The target was a bacterial PF08974 domain protein with the sequence: MWDALHFVLTGVSSSKPIKNNPFSEAVVGVSFIEGVEEFISYTEKSRIKDIVFALDHFDIEKVMENFSMKECKQANIYPDIWTYEEETDEIKEELMDYFQNLKDFYKKILEVNGNVMVTIC

The starting design was a 67-residue minibinder with the sequence: QSPREIYERVVRRLARKMARKHGEALARELARRLRAADPHLLQMPPNAIFGWPDDPELRALKRKLIN

The predicted pose of the binder on its target:
Amino acid sequence: MWDALHFVLTGVSSSKPIKNNPFSEAVVGVSFIEGVEEFISYTEKSRIKDIVFALDHFDIEKVMENFSMKECKQANIYPDIWTYEEETDEIKEELMDYFQNLKDFYKKILEVNGNVMVTIC
Amino acid sequence: QSPREIYERVVRRLARKMARKHGEALARELARRLRAADPHLLQMPPNAIFGWPDDPELRALKRKLIN
């Protein structure tokens, strides 16, 4: 659901990271490590405050009112679950849970003045 | 696969890149610091996110991998 969360936050798939966008940075990271077999990114402590501020001021409930399974399908959002319309409310609830967990995580990292690494398996 | 297994795989891959680019001594130091760090973690399958209190020497080593 991380691709769907990136799409909800930014309007585009996580396959298209947005430079200097704290929402995109929160999901996929800031600096991408090249020459390794899988996706790995690194975000230094200096970006954490801006990420937390962005997440803390994002009205997920308002945005989810306009959530569209069809838009996710058209944008090829991973995983390809967007034709199961009967699951829409459950999917929306899961996305809101992931958003809260992401926000809570970055708040914890801010408290310890930390750095972050993201990997996609 | 557990978060611990994912993390160890990432450590090995970062160390391999460090060895290729900057030599075995720096690769061993990077791996040592990453294994000692005991990160906060969040899983959002297939994604995993790790976070640590700042270690300036680990940060410097990671910067070498980005460039």

The site centred on a target strand running from Gly114 to Ile120, with which the binder's second strand paired. The binder's first strand lay against a target helix bearing Tyr98, Phe105 and Ile109. Its first helix covered target Ile33, Ile40 and the acidic loop residues Glu37 and Glu38, while its third helix met target Tyr42 and Glu44. All outcomes were computed from predicted structures, and nothing was measured. Each candidate carried one edit to the template, the best binder design up to that point.

It appeared from the prediction that Leu42→Lys, in the first strand, left affinity far lower. Leucine had rested against target Asn101, Leu102 and Phe105, whereas the lysine variant could not be placed reliably on the target. This largely nonpolar patch probably could not accommodate a charge.

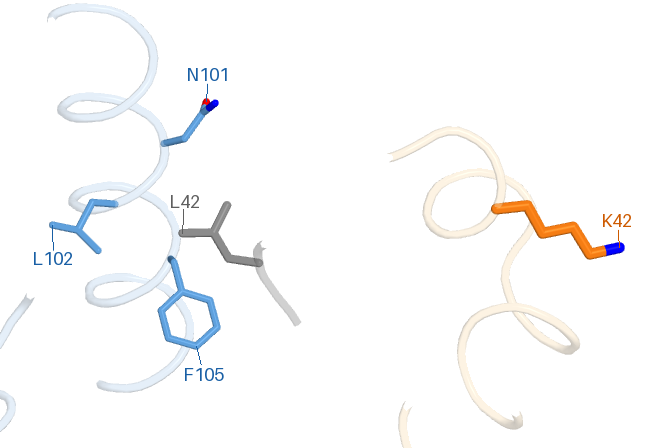
Leu42→Lys laid onto the template's pose, with the old side chain in gray, the new one in orange, and target Asn101, Leu102 and Phe105 in blue. In every panel, a dashed line is a polar contact in that particular model; the text follows the consensus of the predictions, so the two can differ.

When it came to Lys17→Ser, in the first helix, predicted binding got worse. Lysine had stretched across target Ile33, Glu34 and Val36 and hydrogen-bonded to the Glu34 backbone. Serine only grazed this loop, suggesting that it was too short for the position.

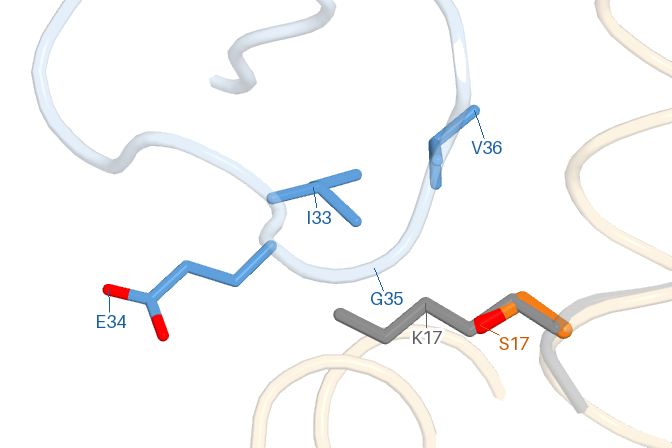
Lys17→Ser beside target Ile33, Glu34, Gly35 and Val36.

Asn47→Asp, in the second strand, was annotated as probably a worse binder in the model. Both side chains touched target Trp2 and Ile120, so the contacts did not explain the loss. One possibility was the cost of stripping water from a carboxylate beside nonpolar residues.

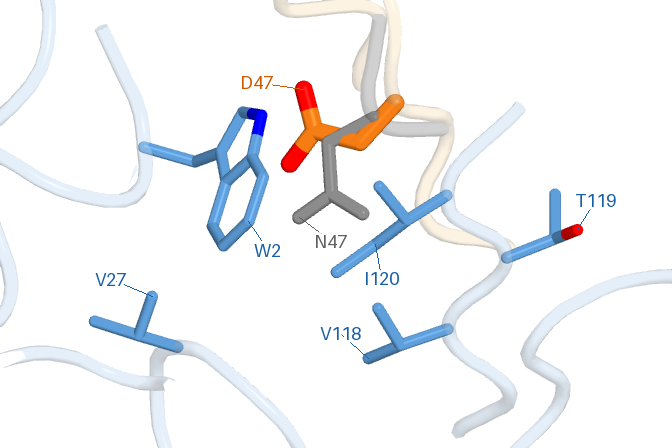
Asn47→Asp with target Trp2, Val27, Val118, Thr119 and Ile120.

Were Trp52→Asn adopted, the target was expected to be held far more weakly. This second-strand tryptophan had covered target Val116 and Met117 while its backbone bonded to that of target Asn115. With asparagine, no dependable binding arrangement emerged, plausibly because a small polar group could not replace the broad ring.

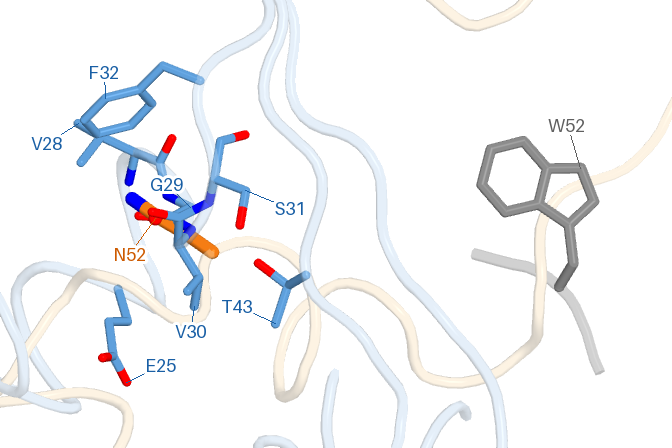
Trp52→Asn laid onto the template's pose, with target Glu25, Val28 to Phe32, and Thr43.

In the computational screen, Tyr7→Gly, in the first helix, was predicted to weaken binding greatly. Tyrosine had only brushed target Met117, yet the glycine variant's position on the target became uncertain. So small a contact hardly accounted for this result. Flexible glycine may instead have destabilized the helix or the binder's own packing.

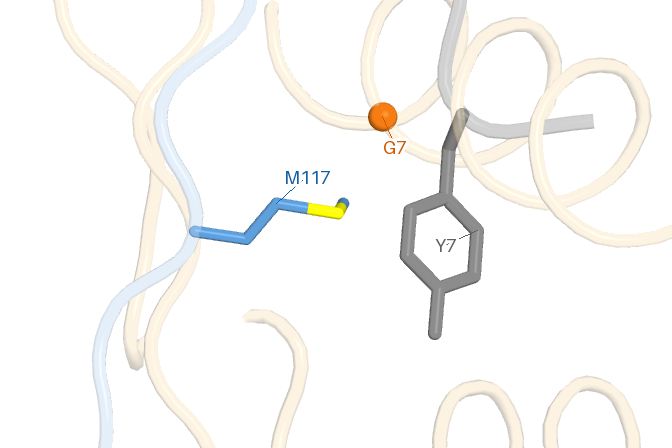
Tyr7→Gly near target Met117.

It seemed that Asp54→His, in the loop after the second strand, left predicted affinity far lower. Histidine kept the backbone bond to target Asn113 and still touched target Lys45, but lost aspartate's salt bridge to that lysine and its hydrogen bond to target Asn115. Elsewhere, binder Ile66 lost contact with target Ser31, and binder Arg59 and Lys62 gained salt bridges to target Glu44. These apparently could not make up for a well-placed carboxylate.

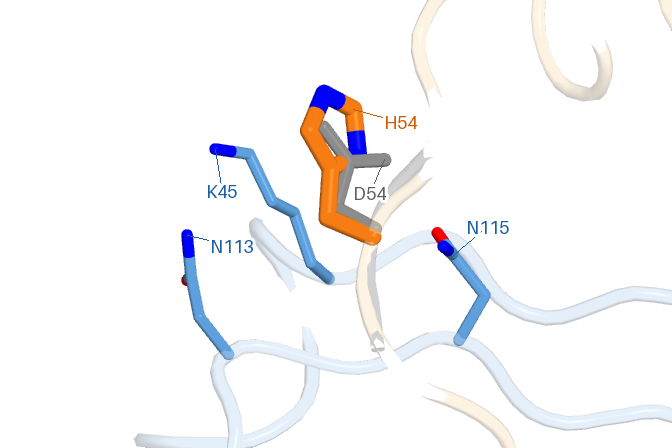
Asp54→His with target Lys45, Asn113 and Asn115.

As for Arg13→Lys, in the first helix, modelled binding stayed about where it was. Arginine had formed salt bridges with target Glu37 and Glu38. Lysine kept the former and lay against target Val36 and Glu38, suggesting that the second bridge added little. The starting design remained the template.

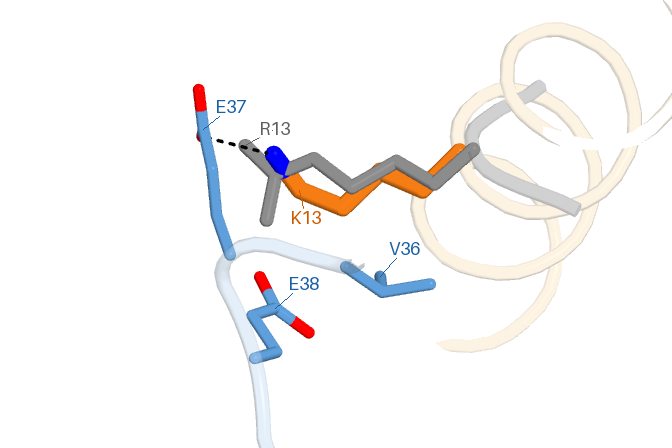
Arg13→Lys beside target Val36, Glu37 and Glu38.

The prediction marked Asn47→Gln as probably a better binder. Glutamine retained target Trp2 and Ile120, reached target Val118, and hydrogen-bonded to the target's Tyr98 and Val27 backbone, although binder Met44 lost contact with target Trp2. The extra methylene presumably let an uncharged side chain fill the site more fully. This candidate became the template.

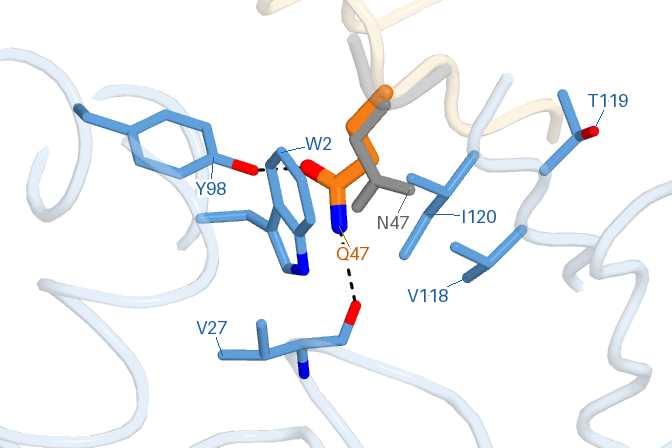
Asn47→Gln among target Trp2, Val27, Tyr98, Val118 and Ile120.

With Arg13→Leu in place, the target was expected to be held more tightly. In the current template, arginine had touched target Glu37 and formed a salt bridge with it. Leucine gave up that bridge and settled against target Glu38 and Ile40. Nonpolar contact with Ile40, which neither arginine nor lysine had made, was probably worth more than the charge pair. The edit was carried forward.

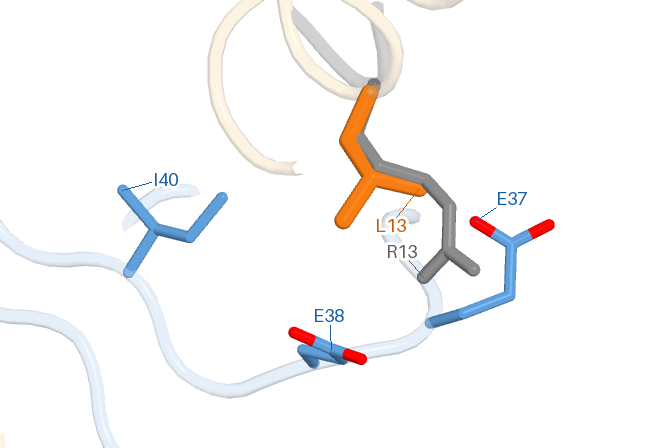
Arg13→Leu with target Glu37, Glu38 and Ile40.

In the screen, Pro46→Gly, in the loop before the second strand, was predicted to leave binding essentially unchanged. Glycine lost the proline ring's contact with target Trp2 but preserved the backbone hydrogen bond to target Cys121, implying that the ring contributed little. The template kept proline.

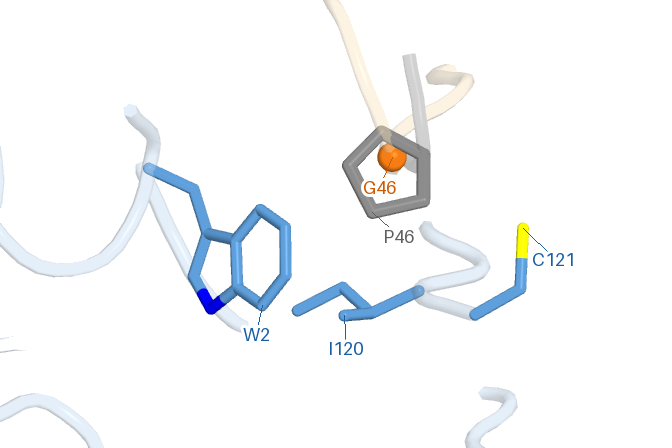
Pro46→Gly near target Trp2, Ile120 and Cys121.

It appeared that Lys62→Ile, in the third helix, left computed affinity higher. Lysine had leaned on target Tyr42 alone, whereas isoleucine engaged both Tyr42 and Met117 of the target. A branched hydrocarbon probably suited this aromatic and sulfur-containing surface better, even though binder Lys17 lost contact with target Ile33. The edit joined the template.

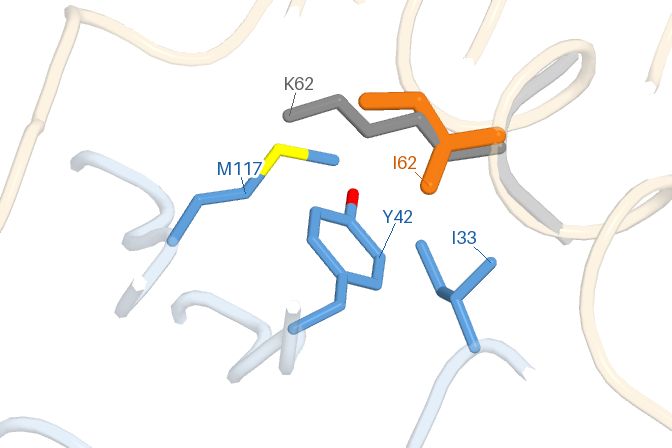
Lys62→Ile with target Ile33, Tyr42 and Met117.

When it came to Gln47→Leu, predicted binding stayed roughly level. Leucine touched target Trp2, Val118 and Ile120 as glutamine had, but could not hydrogen-bond to the target's Val27 backbone. Binder Ile6 gained contact with target Cys121, and binder Met44 with target Trp2 and Leu5. Taken with asparagine and aspartate, this suggested that an uncharged side chain reaching Val118 mattered more than the hydrogen bond, though the added contacts may have compensated. Glutamine was retained.

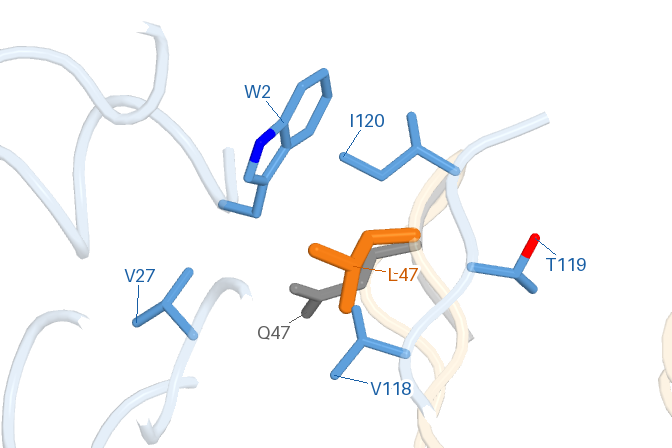
Gln47→Leu among target Trp2, Val27, Val118, Thr119 and Ile120.

Pro46→Gly, tried again on the updated template, was annotated as probably neutral for predicted binding. Contact with target Trp2 again disappeared while the backbone bond to target Cys121 persisted, consistent with a mainly backbone role for this position. Proline stayed.

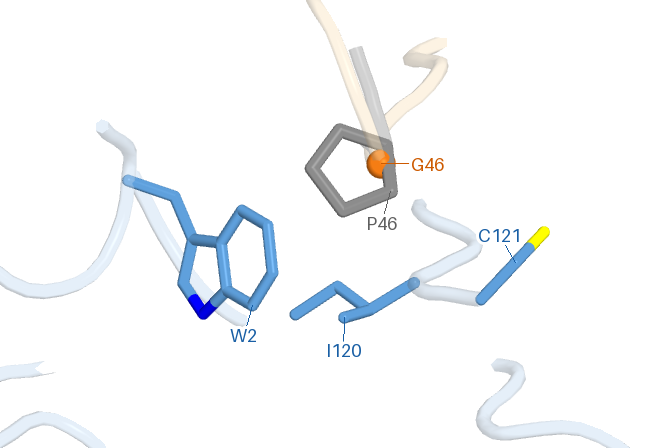
Pro46→Gly on the updated template, with target Trp2, Ile120 and Cys121.

Were Ala48→Val adopted, the target was expected to be held about equally tightly. Either residue in this second-strand position bonded to target Thr119 through the backbone. New contacts of binder Ile6 with target Cys121 and binder Phe50 with target Thr119 brought no evident benefit, and alanine was kept.

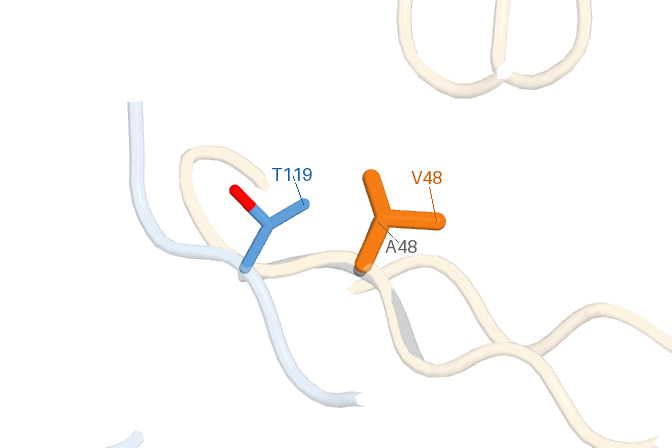
Ala48→Val opposite target Thr119.

In the screen, Arg59→Leu, in the third helix, was predicted to weaken binding. Arginine had lain against target Glu44, close to the like charge of target Lys45. Leucine removed that possible repulsion and touched target Tyr42 and Glu44, but may have sacrificed a useful attraction to the glutamate. Other shifts clouded this reading: binder Val10 and Leu13 lost target Ile40 and Glu37, respectively, binder Lys17 regained target Ile33, and binder Asp54 rearranged its hydrogen bonds around target Val112 and Asn113. The edit was not carried forward.

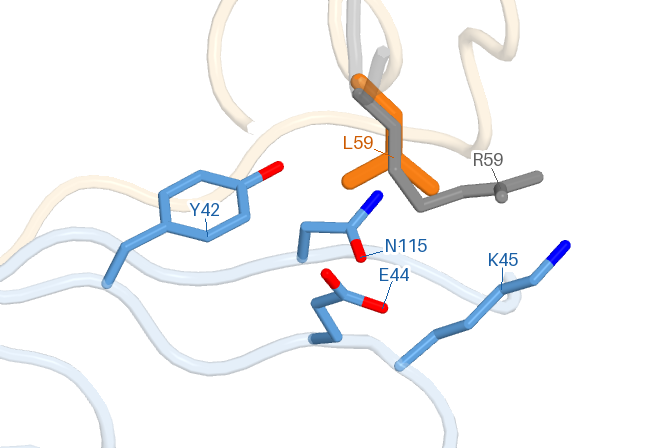
Arg59→Leu with target Tyr42, Glu44, Lys45 and Asn115.

It seemed that His40→Leu, in the first strand, left predicted affinity about where it was. Both side chains rested on target Ile109, so greater hydrophobicity without a new contact apparently offered little. Histidine remained.

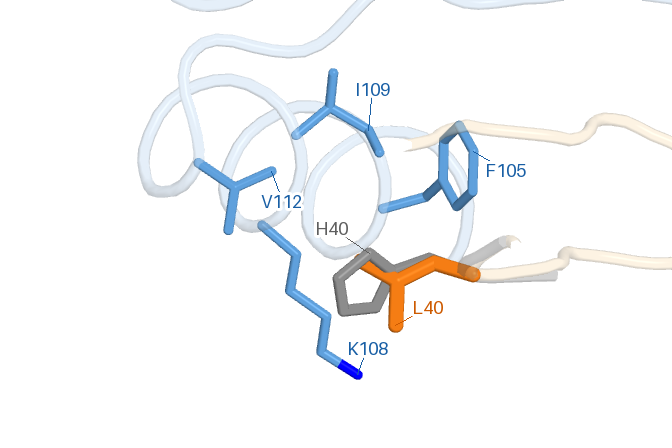
His40→Leu near target Phe105, Lys108, Ile109 and Val112.

The best design combined Arg13→Leu, Asn47→Gln and Lys62→Ile. It was predicted to bind far better than the starting design, and its interface was modelled with confidence.

Its sequence was: QSPREIYERVVRLLARKMARKHGEALARELARRLRAADPHLLQMPPQAIFGWPDDPELRALIRKLIN

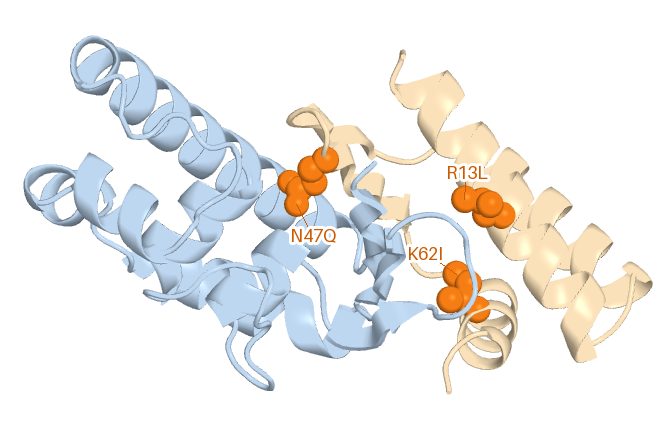
The whole final complex, with the target in pale blue, the binder in pale orange, and binder Leu13, Gln47 and Ile62 as orange spheres.

Overall, the predictions favored a binder whose backbone, at positions 46, 48, 50, 52 and 54, paired with the target from Asn113 to Cys121. Around that pairing, the interface appeared to depend on a hydrophobic binder residue at 42 against target Leu102 and Phe105, a large aromatic at 52 over target Met117, and a carboxylate at 54 beside target Lys45 and Asn115. Binder Tyr7 was also favored, perhaps for the fold, as were the long basic side chains of binder Lys17 and Arg59.

The predicted gains came from uncharged side chains that reached more nonpolar surface: leucine at 13 toward target Ile40, glutamine at 47 (with leucine about as good) toward target Val118, and isoleucine at 62 toward target Tyr42 and Met117. Binder positions 40, 46 and 48 tolerated the replacements tried. The predictions disfavored placing charge against the nonpolar patches at binder positions 42 and 47, shrinking the side chains at 7, 17 and 52, and removing the charges at 54 and 59.